Q: The target is an AAA family ATPase from Pseudomonadota, possibly a single domain of it: MHILITGAAGSGTSTLARAVAGATHARVLETDDFFWRPTEPPYQQKCDAGERAQALSSALHASGDTVVAGALMGWGHDLEHAFDLVVFLYLPTDLRLTRLKAREEQRFGKVDPEFLNWAAQYDAGTAEGRSLAGHRQWLGQRTCPVLRLEHDESVDDRLQQVLLARHAIVRVG

The starting nanobody, numbered sequentially rather than by an antibody scheme: QVQLVESGGGLVQAEGSLRLSCLVSGDVPIPILMGWYRQAPGKQREFVARIFTTGDIKYADSVRGRFTISKDNSKKTLYLQMGSLQPEDTAVYYCRLSSLNEYWGQGTQVTVSS

Predicted structure:
């Protein structure tokens, strides 16, 4: 079973993906590991669009149960339809920015204000890249079940909702 | 189409009680949990209580011991029994249903006078 966990930066996709993978003995894949070349410092050079899509597709099909965390809108039709369940995470902008600021401070010792400005524009859709409206439109184009988790709740509550949705899909199958 | 309709709100004096109801209509494909949230004027919507389909219950710290969530599956109804009400409990109370989609009711006003 292939599960995608997607949403805005700071919505908790990686944390939930690791929790789900732990509970289901699945492999975790992060889209950012395929989007960016591994430079020092990181996040400096994008991988070629065709190369990153093929690399993620190959990794996805190389093993059994897999949880992918991150955004892959526009990476290609076949990859975007390779999931049995899509989980969408939304949190209000203030909470997302608080979490991103804390994470950036812990990881890099500072916070890039341009990154926070970009992240703050998700709901309004005024920046390039991910937007709330774009995500919701993309979710409407899925042919698999979509679980929407759109408010502040614990990782454990989010995990239980994903596990219950996953269980129901397996039983119908 | 899935619809949630809250009822049972109103005006009550402090230390009073109210029982909220949330009627679910339509076919819910994969019910996961139901819950109550509230929003006071000028504040963000906040969690009050939720119950998973497995029966697991959680309360916000501010209402623990005063409020009781329950459901009647045969009537497709979620309840919130509210006791020892205080002016701080004044808000619009919303019913939530999590399935593959998330559904919300229109809300019911609870006003607690001192």
């Amino acid at each position: 079973m292939h599960i995608l966990i997607t949403g805005a930066a700071g919505s908790g996709t990686s944390t939930l993906a690791r929790a789900v993978a732990g509970a289901t003995h699945a492999r975790v894949l992060e889209t950012d590991d395929f989007f960016w070349r591994p430079t020092e410092p990181p996040y400096q050079q994008k991988c070629d669009a065709g190369e990153r899509a093929q690399a993620l597709s190959s990794a996805l099909h190389a093993s059994g149960d897999t949880v992918v965390a991150g955004a892959l809108m526009g990476w290609g039709h076949d990859l975007e339809h390779a999931f049995d369940l899509v989980v969408f995470l939304y949190l209000p902008t203030d909470l997302r920015l608080t979490r991103l600021k804390a994470r950036e401070e812990q990881r890099f010792g500072k916070v890039d204000p341009e990154f926070l400005n970009w992240a703050a524009q998700y709901d309004a859709g005024t920046a390039e890249g991910r937007s709330l409206a774009g995500h919701r439109q993309w979710l409407g184009q899925r042919t698999c079940p979509v679980l929407r988790l759109e408010h502040d709740e614990s990782v454990d509550d989010r995990l239980q909702q994903v596990l219950l949705a996953r269980h129901a899909i397996v039983r119908v199958g | 189409q899935v619809q949630l309709v809250e009822s049972g709100g109103g005006l009550v004096q402090a230390e009073g009680s109210l029982r909220l109801s949330c009627l679910v209509s339509g076919d819910v494909p994969i019910p996961i949990l139901m819950g109550w949230y509230r929003q006071a004027p000028g504040k963000q919507r906040e969690f009050v209580a939720r119950i998973f389909t497995t029966g697991d219950i959680k309360y916000a710290d501010s209402v623990r011991g005063r409020f009781t969530i329950s459901k009647d599956n045969s009537k497709k109804t979620l309840y919130l029994q509210m006791g020892s009400l205080q002016p701080e409990d004044t808000a619009v109370y919303y019913c939530r249903l999590s399935s593959l989609n998330e559904y919300w009711g229109q809300g019911t006003q609870v006003t607690v006078s001192s």

A: Every structure and binding effect discussed here comes from prediction, not measurement.

Q: In the first round, does I32L+T53I favour binding or disfavour it?

A: It is predicted to disfavour it. In the starting design, our baseline, the binder's I32 in CDR1 packs against Q161, L164 and A165 on a target helix, while its T53 in CDR2 grazes L164. The variant has no reliable pose, and either edit could be responsible.

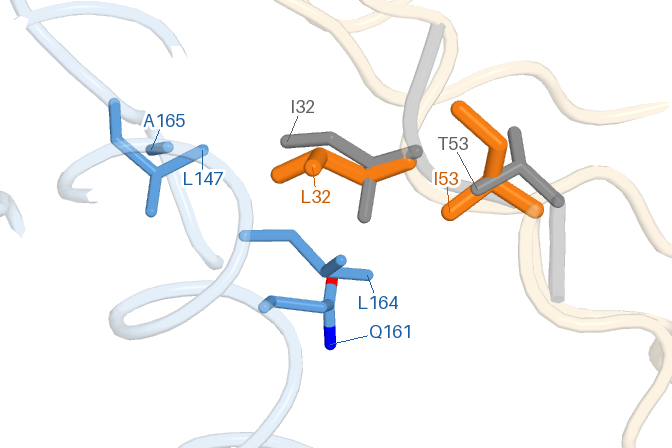
I32L+T53I is laid onto the baseline pose near target Q161, L164 and A165, with old side chains gray, new ones orange and target residues blue. Only one of the repeated predictions is pictured each time, with dashes for its possible hydrogen bonds; the text counts only contacts that most of the models share.

Q: If I32V is introduced alone, what happens to binding?

A: Predicted binding decreases, and the placement is again uncertain. Valine keeps isoleucine's branching but is one carbon shorter, so it may fill the space against the target helix less well.

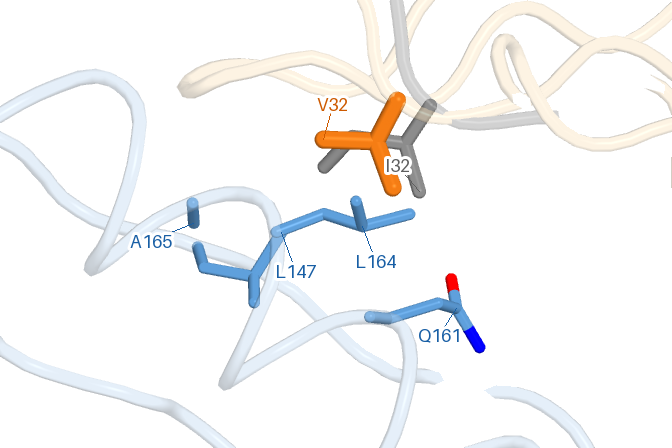
I32V is shown with target L147, Q161, L164 and A165.

Q: How should R96N rank against the baseline?

A: Below it in predicted binding. The binder's R96, in CDR3, forms a salt bridge with target E153, hydrogen-bonds to H151 and Q161, and rests against H151. Asparagine is short and neutral, so it probably cannot maintain that network, and no clear binding mode emerges.

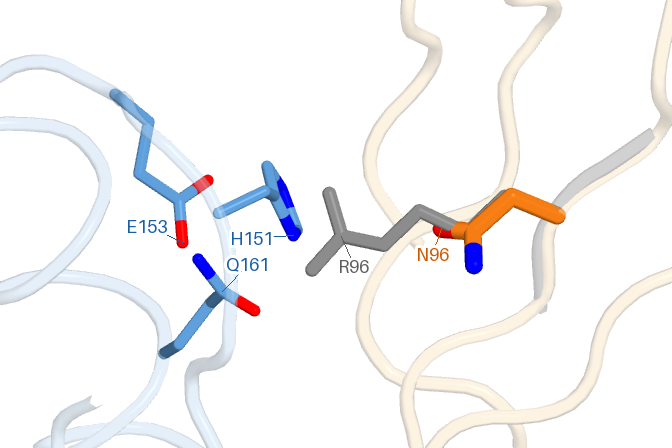
R96N is overlaid on the baseline pose beside target H151, E153 and Q161.

Q: Imagine a version differing only by F52Q+R96I. How would its affinity compare?

A: Its expected affinity is lower, with no dependable pose. The binder's F52, in CDR2, lies against target Q160, Q161 and L164. Glutamine gives up that aromatic surface, while isoleucine at 96 has no charge or hydrogen-bonding group. Their separate costs are unknown.

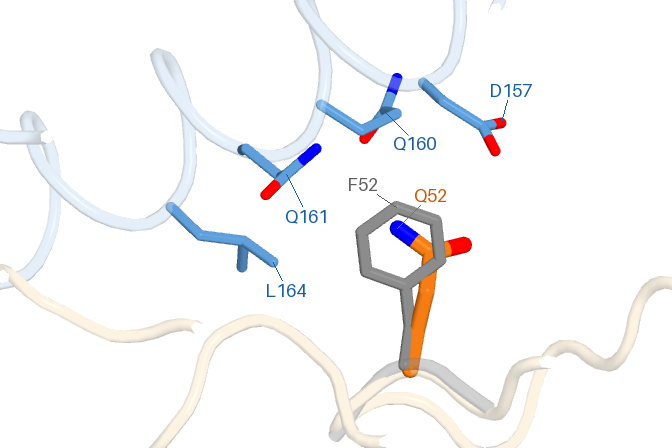
F52Q is overlaid on the baseline pose beside target D157, Q160, Q161 and L164.

Q: Does K58H retain, exceed or fall short of the baseline's binding?

A: It falls short in the prediction, and its position on the target is unresolved. The binder's K58, in CDR2, only brushes target S154 and D157, so contacts explain little. Lysine's positive charge may help near the acidic D157, and histidine is mostly neutral.

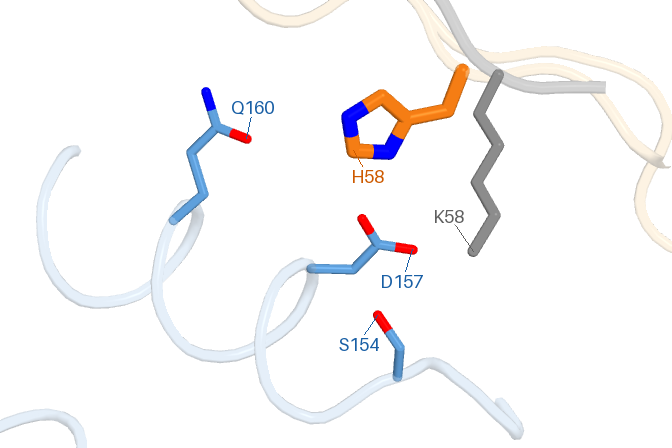
K58H appears with target S154, D157 and Q160.

Q: How does R50Y+K58N change binding?

A: It erodes predicted binding and leaves the docking uncertain. The binder's R50, also in CDR2, makes a salt bridge with target D157. The pair removes two positive charges near that aspartate, a plausible cause, though neither edit is isolated.

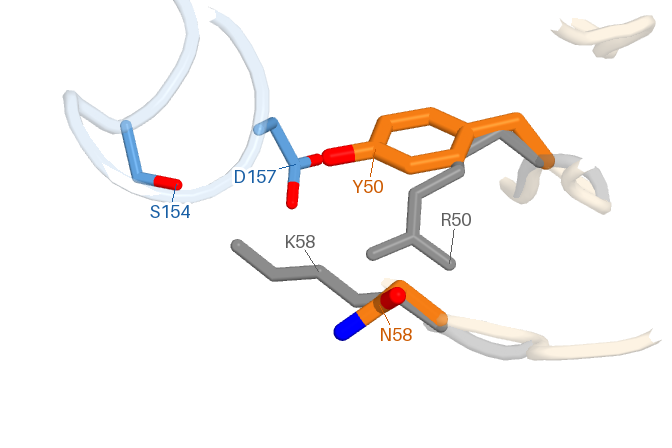
R50Y+K58N is laid onto the baseline pose near target S154 and D157.

Q: Does L33I+R96A help binding or hurt it?

A: It is predicted to hurt, and no trustworthy pose results. The binder's L33, in CDR1, packs against target Q161, and isoleucine changes its shape. Alanine removes the group with which R96 engages target H151, E153 and Q161. Either or both could matter.

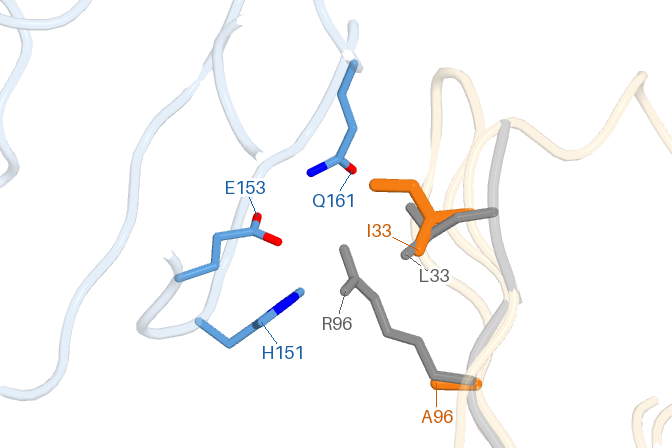
L33I+R96A is overlaid on the baseline pose with target H151, E153 and Q161.

Q: What happens to binding with L100W?

A: Predicted binding increases greatly. The binder's L100, in CDR3, packs only against target P145, and its backbone hydrogen-bonds to the backbone of R148 on a target strand. Tryptophan keeps both contacts and also reaches L147, A165 and I169. Its broad ring apparently covers a hydrophobic patch between strand and helix that leucine leaves open. The binder's E102 now sits near the like-charged target E153, but L100W becomes the baseline.

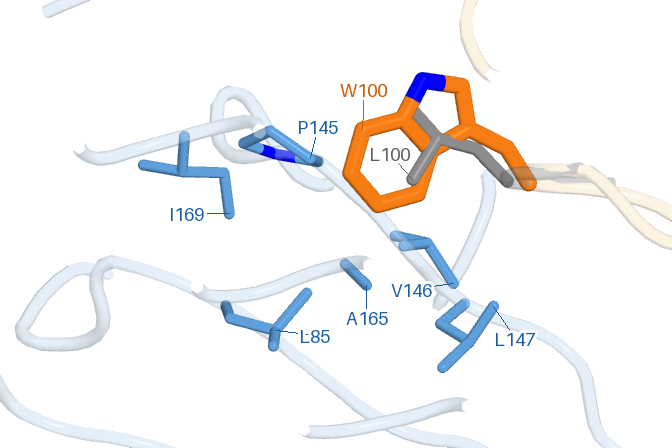
L100W is shown among target L85, P145, V146, L147, A165 and I169.

Q: Where should T53L+S99W rank against that baseline?

A: Far below it in predicted binding, with no settled pose. In the baseline, the binder's T53 packs against target L164, and its S99 in CDR3 just skims L147. Both replacements are bulkier and may crowd the interface, but their effects cannot be separated.

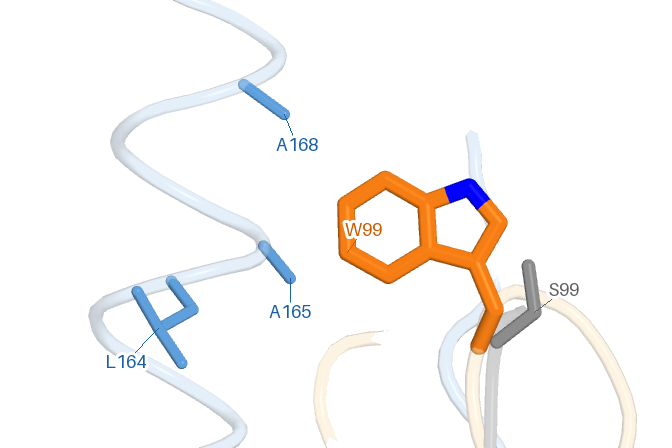
S99W is laid onto the baseline pose near target L164, A165 and A168.

Q: Suppose the only difference is E102S. How would affinity compare?

A: Modelled affinity is higher. The binder's E102, in CDR3, hydrogen-bonds to target H151 and the backbone of E150, but lies close to the negative E153. Serine gives up those bonds and only grazes H151, while the binder's R96 gains packing against that histidine. Relief of charge repulsion seems to outweigh the lost bonds. E102S joins L100W in the baseline.

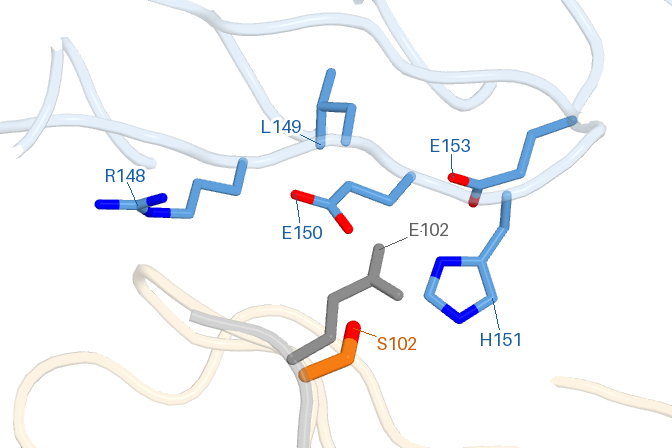
E102S appears with target R148, L149, E150, H151 and E153.

Q: Does P29S+S98Q match, exceed or fall short of the baseline?

A: It exceeds it in predicted binding. In CDR3, the binder's S98 hydrogen-bonds to target Q161, whereas the longer glutamine bonds to the backbone of R148. The binder's W100 also gains packing against target L85, and its T53 against L164. Position 29, in CDR1, has no lasting target contact before or after. The new bond is an appealing explanation, but losing proline could also alter the loop, so neither edit gets sole credit. Both carry forward.

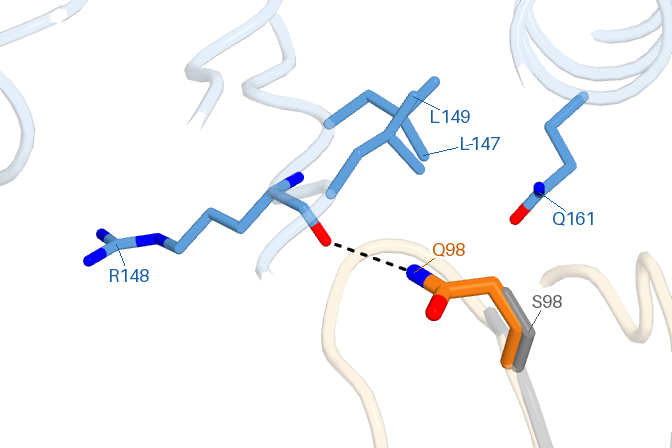
S98Q is shown with target L147, R148, L149 and Q161.

Q: How does T54V change binding?

A: It sharply erodes predicted binding. Threonine and valine at this CDR2 position both make only glancing contact with target L164, so the direct contact does not explain it. Elsewhere, the binder's T53 loses its packing against L164 and its R96 loses the hydrogen bond to Q161, although K58 gains a salt bridge with target D157. The threonine hydroxyl may help hold the loop in shape.

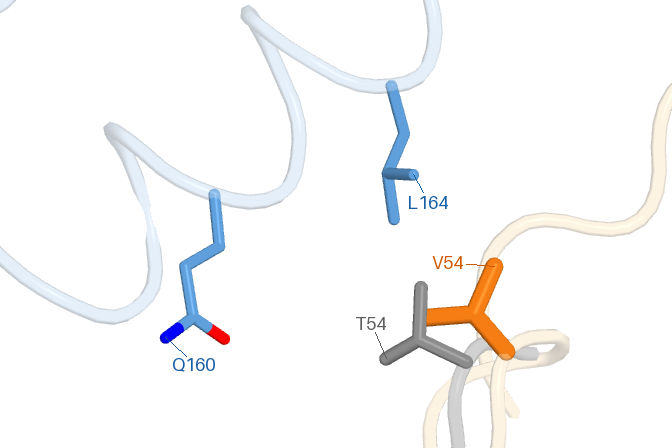
T54V appears beside target Q160 and L164.

Q: Is I32L+F52I favourable or unfavourable for binding?

A: Strongly unfavourable, by prediction. The binder's L32 keeps isoleucine's contacts with target Q161 and L164 and adds A165. However, F52 spans target D157, Q160, Q161 and L164, while I52 reaches only Q160. The binder's K58 again gains a salt bridge with D157. Lost aromatic coverage is the likelier cause, though neither edit is tested alone.

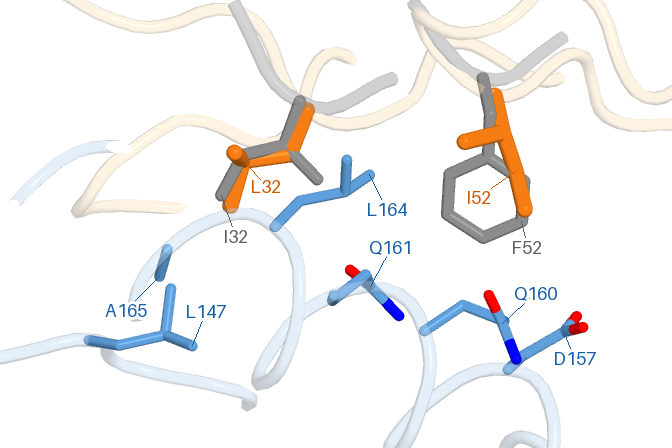
I32L+F52I is shown with target L147, D157, Q160, Q161, L164 and A165.

Q: If I30S+R96D goes in, what happens to binding?

A: Predicted binding drops steeply. The binder's I30, in CDR1, packs against target A165, and serine makes no stable contact. Aspartate at 96 packs against and hydrogen-bonds to target H151, but loses arginine's links to E153 and Q161.

The interface also rearranges. The binder's R50 pairs with target E153 and packs against D157, and its D56 bonds to Q160. Meanwhile its F52, T53 and W100 lose contact with target Q161, L164 and L85, respectively. Charge reversal near E153 plausibly contributes, but the blame cannot be divided.

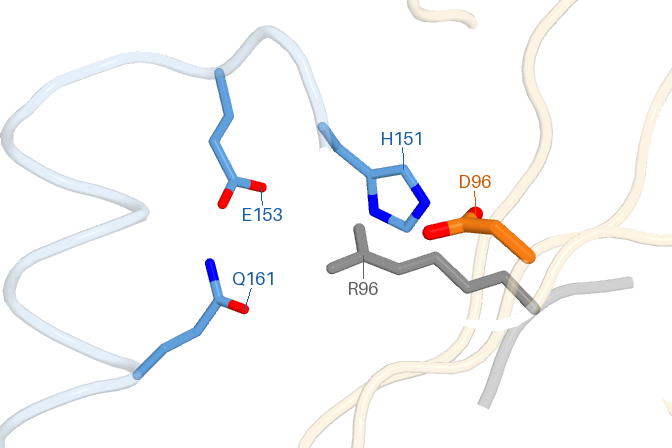
R96D appears with target H151, E153 and Q161.

Q: How should Q98E rank against the baseline?

A: Far below it in predicted binding, with no convincing pose. The binder's Q98 hydrogen-bonds to the backbone of target R148. Both serine and glutamine can donate a hydrogen bond, whereas charged glutamate cannot, and it brings negative charge toward a surface with several acidic residues. Either difference could explain the loss.

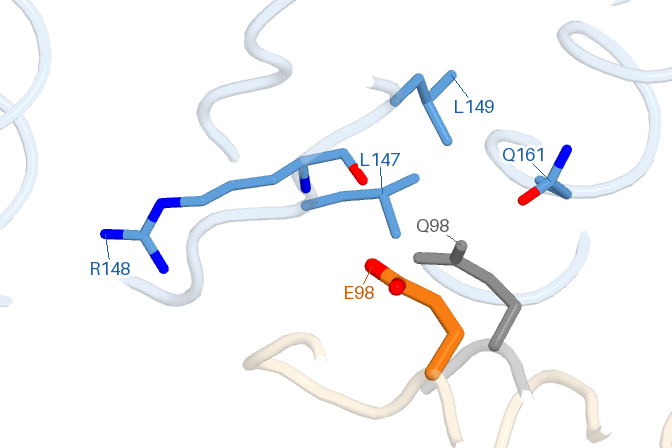
Q98E is shown with target L147, R148, L149 and Q161.

Q: Which design is best overall?

A: The one carrying P29S+S98Q+W100's parent edit L100W+E102S, with a confidently modelled interface and predicted binding far better than the start: QVQLVESGGGLVQAEGSLRLSCLVSGDVSIPILMGWYRQAPGKQREFVARIFTTGDIKYADSVRGRFTISKDNSKKTLYLQMGSLQPEDTAVYYCRLQSWNSYWGQGTQVTVSS

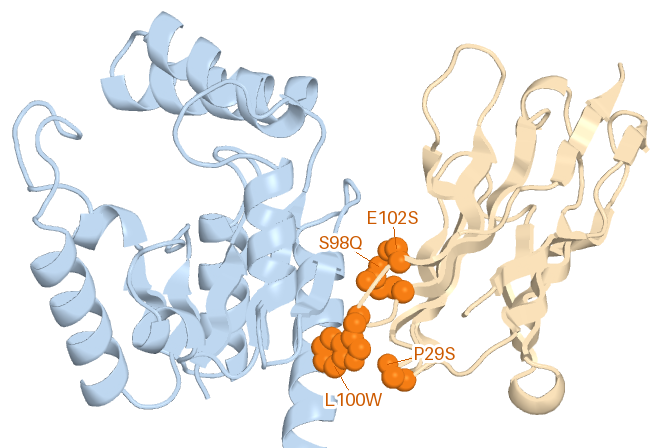
The whole final complex shows the target in pale blue, the binder in pale orange and the side chains that differ from the start as orange spheres.

Q: What does this target want from a binder?

A: The predictions favour a large aromatic at binder position 100, covering target L85, P145, L147, A165 and I169. Next to it, the target's R148 takes hydrogen bonds from the binder's W100 backbone, N101 and Q98, where a neutral donor seems to suit.

Along the target helix, they favour keeping the binder's hydrophobic I30, I32 and L33 and aromatic F52, with threonines at 53 and 54. Arginines at binder positions 50 and 96 complement target D157 and E153, and lysine is preferred to histidine at 58. The evidence for 30, 33, 50, 52 and 53 rests on contacts and paired edits only.

The predictions argue against glutamate at binder positions 98 and 102, against losing R96, and against even the modest swaps to valine at 32 and 54. Added bulk at 53 and 99 together also fares poorly, so a larger side chain appears useful where it has an open hydrophobic patch to cover.